This site asks a binder to satisfy two kinds of chemistry at once. The target is RNA 2',3'-cyclic phosphodiesterase from Vibrio. The face in question sets greasy side chains (F45, F79, L86, I114) among acids (E48, E53, E116), with basic R2 and R128 and polar T42 and H123 close by. The problem is to pack against the greasy patches while placing charge only where the target can answer it.

Structures and outcomes here are all computed; no experiment stands behind any of them.

Target sequence: MRLFFALTFDASAKAKIRQAQEILAQKRSSGRKTRASNFHITLAFIGEATHEEMNKLVRILQQVITRCEYVVVDHYGSFRQSSGQLAWLGISENPELGRLQNELRHKLTKNGFITESHKYLPHITIARHVDRHVRLDQLPIISLHLPINSIALMESKFVGGKLVYHVIDELLC

The binder is a nanobody, numbered sequentially along its chain. Starting sequence: QVQLQESGGGLVQPGGSLRLSCAASGSLSDYIQYGWYRQPPGKQREWVATIRRTGSKRYADSVKGRFAISRDNAKNTVYLQMNDLKPEDTAVYYCNADGEEDNSWGQGTQVTVSS

Here is the predicted structure of the unmutated complex.
């Protein structure tokens, strides 16, 4: 099963994210929109895990102390990929989010899990395959206050050809 | 989305070896990890091995000590060295590129282990 840790949003916060996504979607060649049900902020990517490893990850989640009550989206950005741009909403500096991610990474490493973060860049993915000539830095200035719904252990899987994220366990905020 | 092309499958006797290759259309570092999966006849696809862009490797218990995953960043290619092959290793082998929200599969290469 493919697993990752994320911050989740309720429907109200997802509606705000969708409004910011629509600004990009009005651009020509703005790629494929992320489904609103899939909006999240990744904390740590685990990848392929056994059921025993999932049980360890659930226990690690339950030990997380740091909380991040909200984030502020303040810009658009992208990662360059061979198929175009992965467009995202950027998170303004948030010390509590940084401490949360660092706590989780430390606990994962101590329990034998490998993580990627030398430099954590929190973001909300909103579109893929955006044409590489689309200028994300020319989109309107945004400021969105987004309350966090939970810290979750998520399963990534395809159901009927659609990418679906399932909550395995979560800590409500 | 990266394009993936597997090669190196074929027919081999029990105890034999094969090396599978997965050529990627872009940099391997664009994805957090690459993996090999297999689908035996009449069974569901199962995980075989994973390599992270950090170089960290993981294997399914059924292949530990017999299979080795590796990557060549200069050639944008991932390999699966399969040694001491058994009839139960018969499957279509798929390469996978895995990211947080992006997942790409090759078309697969057939491996048949038979007398």
């Amino acid at each position: 099963m493919r697993l990752f840790f994320a911050l989740t949003f309720d429907a109200s916060a997802k509606a705000k994210i969708r409004q910011a996504q629509e600004i990009l979607a009005q651009k020509r060649s703005s790629g494929r929109k992320t489904r609103a049900s899939n909006f999240h902020i990744t904390l740590a990517f685990i990848g392929e895990a056994t059921h025993e490893e999932m049980n360890k990850l659930v226990r690690i989640l339950q030990q997380v102390i740091t909380r991040c009550e909200y984030v502020v989206v303040d810009h658009y950005g992208s990662f360059r990929q061979s198929s175009g741009q992965l467009a995202w909403l950027g998170i303004s500096e948030n010390p509590e989010l940084g401490r949360l991610q660092n706590e989780l990474r430390h606990k994962l490493t101590k329990n034998g899990f490998i993580t990627e973060s030398h430099k954590y860049l929190p973001h909300i993915t909103i579109a893929r395959h955006v044409d590489r000539h689309v200028r994300l830095d020319q989109l309107p200035i945004i400021s969105l206050h987004l309350p966090i719904n939970s810290i979750a252990l998520m399963e990534s899987k395809f159901v009927g050809g659609k990418l679906v994220y399932h909550v395995i366990d979560e800590l409500l905020c | 989305q990266v394009q993936l092309q597997e090669s190196g499958g074929g027919l081999v006797q029990p105890g034999g070896s094969l090396r599978l290759s997965c050529a990627a259309s872009g940099s391997l570092s664009d994805y957090i990890q690459y993996g090999w999966y297999r689908q035996p006849p009449g069974k569901q696809r199962e995980w075989v091995a994973t390599i992270r862009r950090t170089g960290s490797k993981r294997y399914a218990d059924s292949v530990k000590g017999r299979f080795a995953i590796s990557r060549d960043n200069a050639k944008n290619t991932v390999y699966l060295q399969m040694n001491d092959l058994k009839p139960e290793d018969t499957a279509v082998y798929y390469c996978n590129a895995d990211g947080e929200e992006d997942n790409s599969w090759g078309q697969g290469t057939q491996v048949t282990v038979s007398s």

In the starting model, I32 and Q33 of CDR1 rest on target F45. In CDR2, R52 and R53 pair with target E116 and R58 with E53. In CDR3, D98 pairs with R2, E100 meets T42 and F45, and E101 reaches H40, T125 and R128. This design is the first parent.

## Variant 1: I32D with R53Y

I32D with R53Y / the target: predicted unfavorable. In the parent, I32 (CDR1) lies against target F45, and R53 (CDR2) forms a salt bridge with E116. Neither new side chain can be placed reliably in the model. A likely reason is that D32 puts a charge where a greasy side chain had met an aromatic ring, though the pair is not separated here. The parent stays.

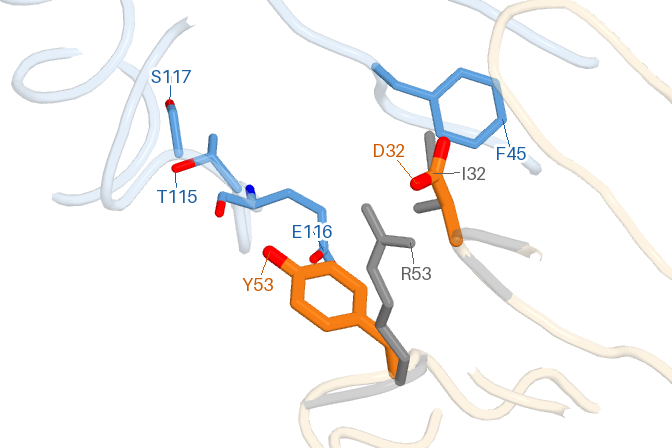
I32D and R53Y, old side chains in gray and new ones in orange, with target residues F45, T115, E116 and S117 in blue. Dashes in these pictures mark polar contacts in a single prediction; only those that persist from model to model count as bonds in the text.

## Variant 2: N103D

N103D appears detrimental to binding in the prediction. N103, late in CDR3, packs against target F158 in the parent. The mutation keeps the size and adds a negative charge, and the model offers no dependable position for D103. Perhaps the charge is poorly suited to an aromatic neighbor, but no contact confirms it. The parent stays.

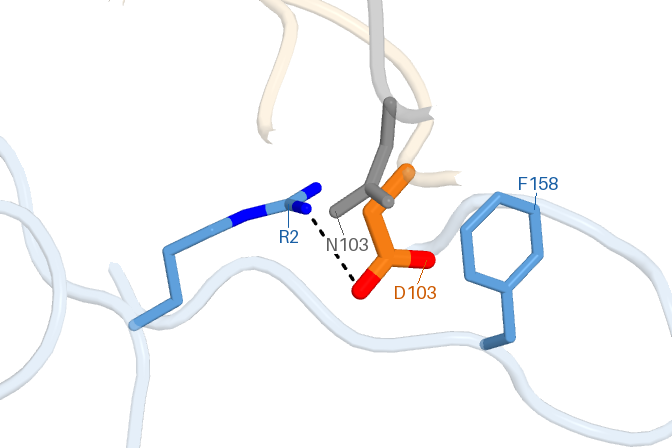
N103D, with target residues R2 and F158.

## Variant 3: D98E

Relative to the parent, D98E is predicted to weaken the association with the target. D98 opens the CDR3 contacts with a salt bridge to target R2. Glutamate carries the same charge on a longer side chain, yet its position cannot be modelled with confidence. The inference is that length matters here as well as charge. The parent stays.

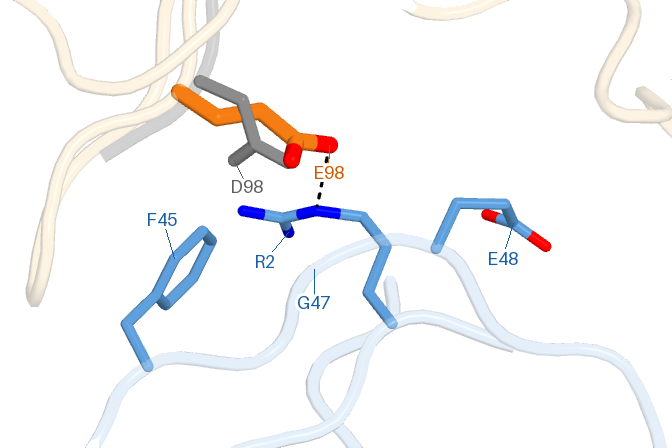
D98E, with target residues R2, F45, G47 and E48.

## Variant 4: G99S with E101H

After G99S with E101H, the binder is predicted to bind tighter, and by a large margin. Both positions are in CDR3. G99 makes only slight contact with target F45; S99 gains a hydrogen bond from its backbone to R2. E101 had met H40, T125 and R128; H101 instead packs on F79, L86 and H123, with hydrogen bonds to H123 and, through its backbone, to Q81.

The whole pose shifts, and Q33 now contacts G47 and E48 instead of F45. An aromatic ring plausibly suits the F79 and L86 surface better than an acid does, but the two mutations' shares are unknown. This variant becomes the parent.

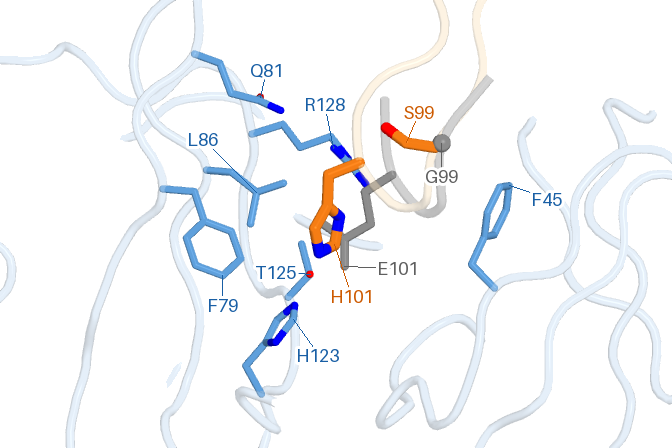
G99S and E101H, with target residues F45, F79, Q81, L86, H123, T125 and R128.

## Variant 5: R58K

R58K / the target: no effect predicted. In the new pose, R58 (CDR2) packs on target T50 and E53 and forms a salt bridge with E53. K58 keeps the packing but not the salt bridge, while R52 gains a hydrogen bond to the backbone of I46. Lysine's retained positive charge beside E53 may explain the tolerance. The parent stays.

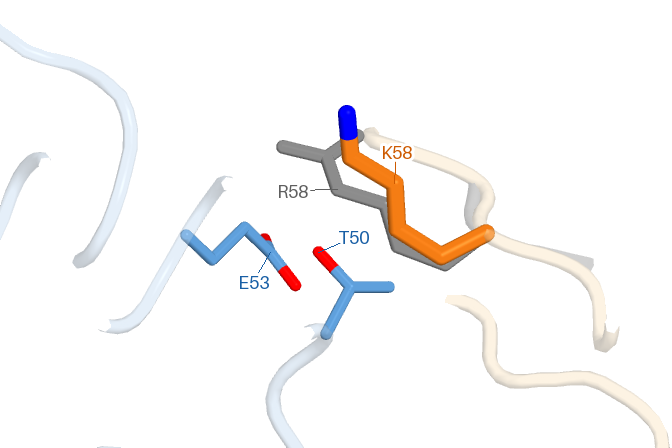
R58K, with target residues T50 and E53.

## Variant 6: R52Y

R52Y appears beneficial to binding, as modelled. In the parent, R52 (CDR2) has a salt bridge with target E53, a hydrogen bond to the backbone of E48 and packing on F113. Y52 gives all of that up and packs on I114. Nearby, I32 gains contact with E116, and Q33 exchanges its packing on G47 and E48 for a hydrogen bond to the backbone of I46.

A large aromatic side chain probably suits greasy I114, and R58 still pairs with E53. This variant becomes the parent.

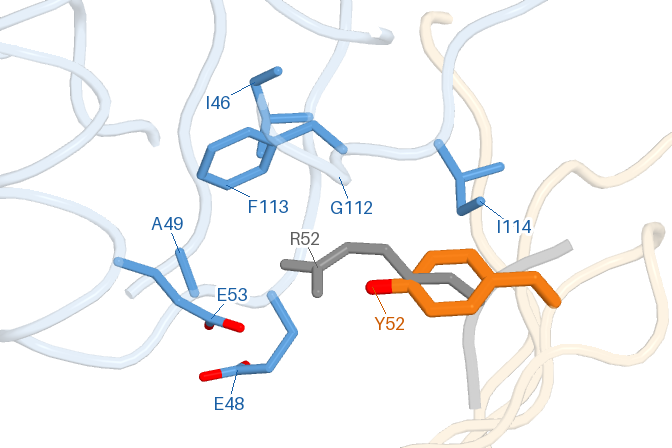
R52Y, with target residues I46, E48, A49, E53, G112, F113 and I114.

## Variant 7: T54D with S99G

Relative to the parent, T54D with S99G is predicted to weaken the association with the target. Residue 54 (CDR2) only grazes target I114 before and after. In CDR3, G99 keeps the backbone hydrogen bond to R2 that S99 had. Elsewhere, D102 gains a hydrogen bond to Q81, but Q33 loses its bond to I46 and H101 its backbone bond to Q81. Those losses may contribute; which mutation causes them is unresolved. The parent stays.

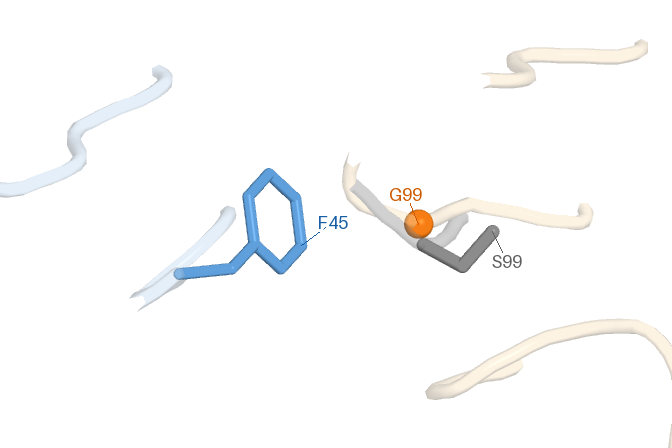
S99G, with target residue F45.

## Variant 8: Y52P

After Y52P, the binder is predicted to bind more loosely. Y52 packs on target I114, whereas P52 makes only marginal contact with it. I32 moves onto I114 and T115 but leaves E116, and Q33 packs on G47 but loses its hydrogen bond to the backbone of I46. The smaller, non-aromatic side chain probably covers I114 too poorly. The parent stays.

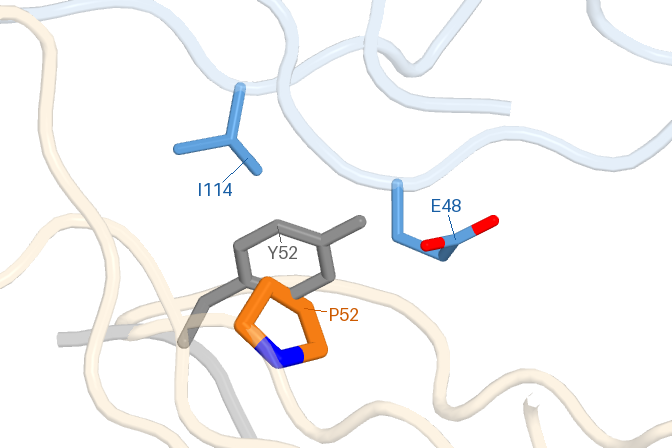
Y52P, with target residues E48 and I114.

## Variant 9: R58V

R58V / the target: strongly unfavorable in the prediction. In the current parent, R58 forms a salt bridge with target E53 and a hydrogen bond to the backbone of E48. V58 can do neither and has little contact with E53. New contacts from Q33 to G47, T54 to I114 and the E100 backbone to E116 do not make up for this. The likely cause is the lost positive charge, which leaves E53 without its partner. The parent stays.

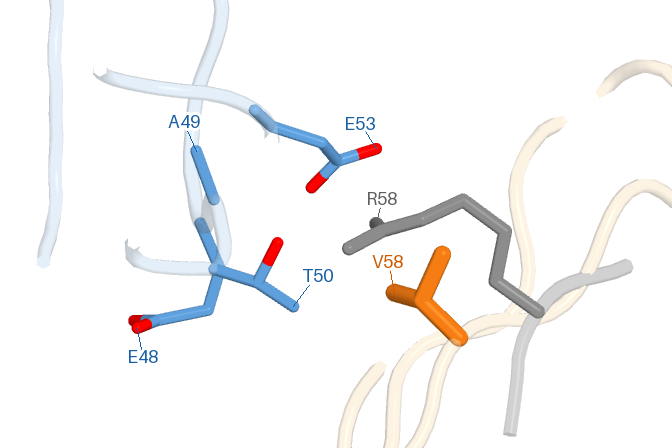
R58V, with target residues E48, A49, T50 and E53.

## Variant 10: I32L with N103I

I32L with N103I appears inconsequential for binding in the prediction. L32 packs on target F45 and E116 just as I32 does, and residue 103 barely meets R2 in either form. Leucine and isoleucine are similar in size and greasiness, which fits the result. Less easily explained, H101 loses its hydrogen bonds to Q81 and H123 without a visible penalty, while the backbone bond to R2 passes from S99 to E100. The parent stays.

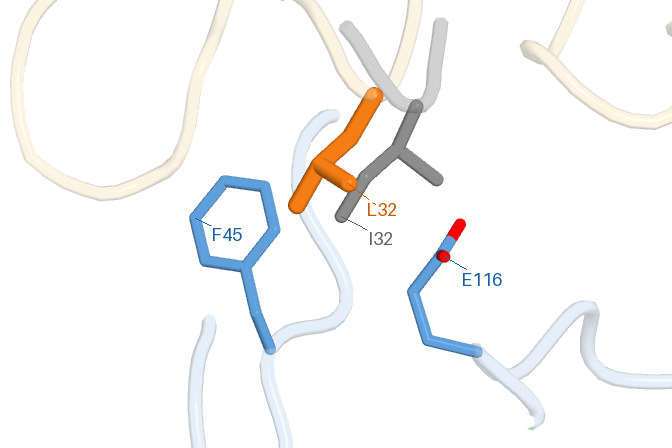
I32L, with target residues F45 and E116.

## Variant 11: I32F

Relative to the parent, I32F is predicted to strengthen the association with the target. I32 packs on target F45 and E116; F32 keeps both and adds I114 and T115. Q33 loses its hydrogen bond to the backbone of I46, apparently an affordable cost. The larger aromatic side chain likely gains by covering more of this greasy surface. This variant becomes the parent.

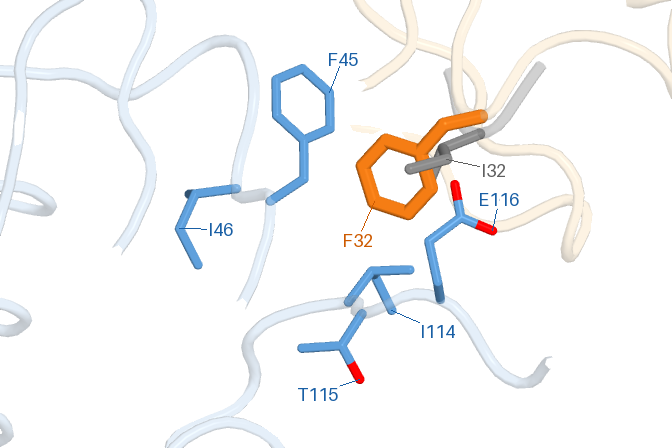
I32F, with target residues F45, I46, I114, T115 and E116.

## Variant 12: S29L with T54N

After S29L with T54N, the predicted effect is a looser association with the target. Residue 29 (CDR1) has no lasting contact with the target in either form, and residue 54 (CDR2) still only brushes I114. The visible change is at F32, which loses its packing on F45, I114 and T115. That lost greasy contact may explain the result, but not which mutation is responsible. The parent stays.

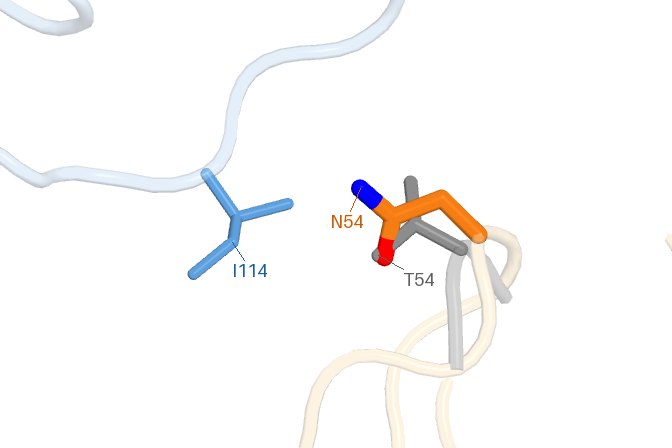
T54N, with target residue I114.

## Variant 13: Y52H with D102P

Y52H with D102P / the target: strongly unfavorable in the prediction. H52 still packs on target I114, and P102 (CDR3) touches Q81 as lightly as D102 did. The only visible loss is the packing of S56 on I114. These contacts do not account for so large a drop, and the two mutations cannot be told apart. The parent stays.

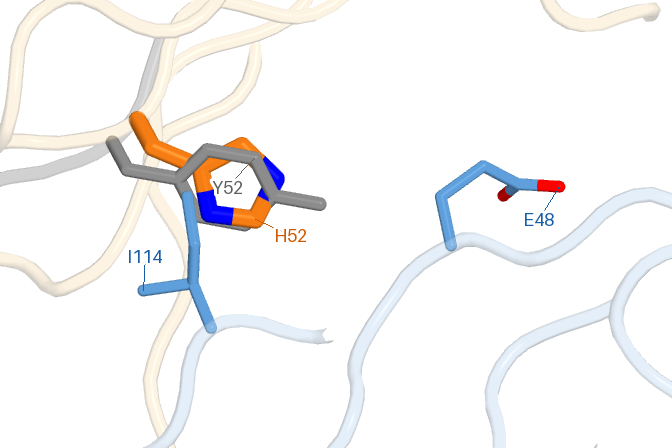
Y52H, with target residues E48 and I114.

## Variant 14: Y52R with H101E

Y52R with H101E appears strongly detrimental to binding, as modelled. The parent has Y52 on target I114 and H101 among F79, L86 and H123, with hydrogen bonds to Q81 and H123. Neither replacement can be placed reliably. Both swap an aromatic side chain for a charged one beside greasy residues, a plausible reason for the loss, though their shares remain unknown. The parent stays.

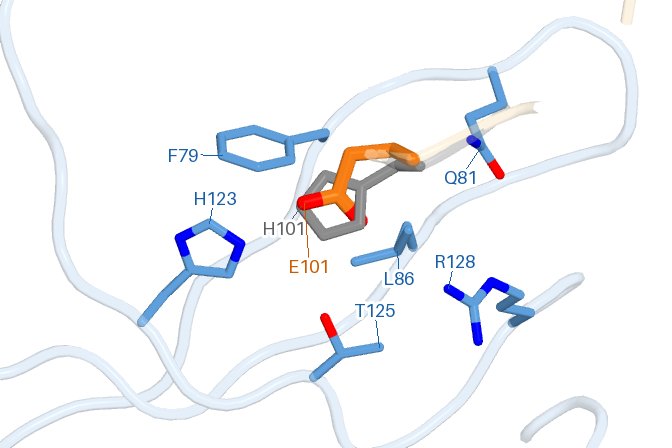
H101E, with target residues F79, Q81, L86, H123, T125 and R128.

## Variant 15: R53K

Relative to the parent, R53K is not predicted to alter the association with the target. R53 (CDR2) has a salt bridge with target E116; K53 lacks it and comes only lightly against H118. The positive charge survives, and the paired contact itself seems to add little to the prediction. The parent stays.

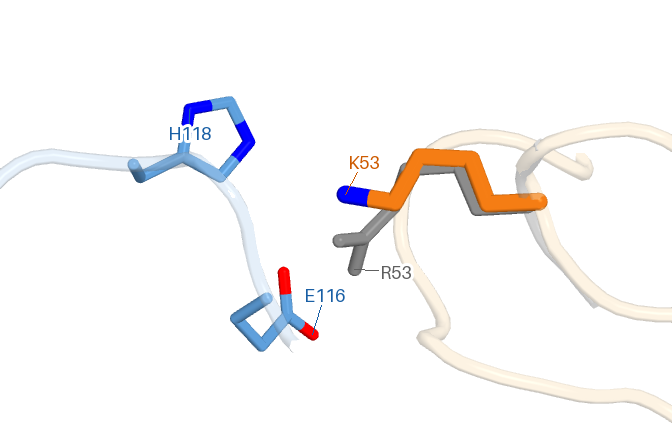
R53K, with target residues E116 and H118.

## Variant 16: E100Q with D102L

After E100Q with D102L, the binder is predicted to bind about as before. Q100 (CDR3) retains the hydrogen bond to target T42 and the packing on T42 and F45. L102 touches Q81 as slightly as D102 did, and R53 loses its salt bridge with E116. Glutamine matches glutamate in size and stays polar, so the negative charge at 100 appears dispensable. The parent stays.

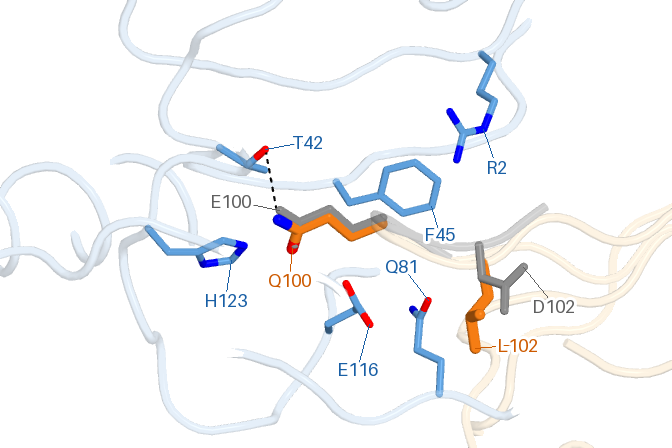
E100Q and D102L, with target residues R2, T42, F45, Q81, E116 and H123.

## The final design

The best design is the parent from I32F, which also carries G99S, E101H and R52Y. It is predicted to bind far better than the starting design. Final sequence: QVQLQESGGGLVQPGGSLRLSCAASGSLSDYFQYGWYRQPPGKQREWVATIYRTGSKRYADSVKGRFAISRDNAKNTVYLQMNDLKPEDTAVYYCNADSEHDNSWGQGTQVTVSS

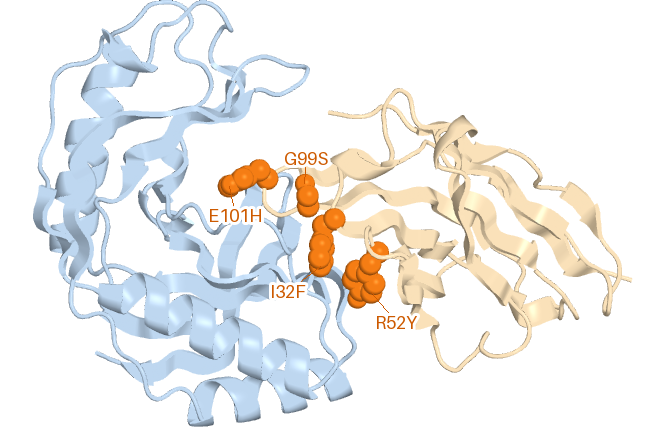
The whole final complex, target in pale blue and binder in pale orange, with side chains that differ from the start as orange spheres.

## What this target wants from a binder

The predictions favor aromatic side chains over the greasy parts of this face. At 32, phenylalanine does best across F45, I114 and T115; leucine, tested alongside N103I, merely matches isoleucine, and aspartate fares worse in company with R53Y. At 52, tyrosine on I114 is preferred to arginine and proline, and histidine does worse in a pair that leaves its own part unclear. At 101, histidine suits the surface formed by F79, L86 and H123, though it arrived with G99S and its reversal was tested only with Y52R.

Charge pays where the target answers it. Position 58 needs a positive side chain facing E53: lysine was tolerated in an earlier parent, valine was not. Position 98 favors aspartate opposite R2, and the longer glutamate is predicted to be a poor substitute. Position 100 wants a polar side chain that can reach T42, charged or not. The salt bridge from R53 to E116 looks optional.

What to avoid is an acid set against a greasy or aromatic surface, as the results at 32, 101 and 103 suggest, with the first two seen only in pairs. Changes at 54 are also best treated with caution: both tested pairs that include one are predicted to do worse, for reasons the contacts only partly show.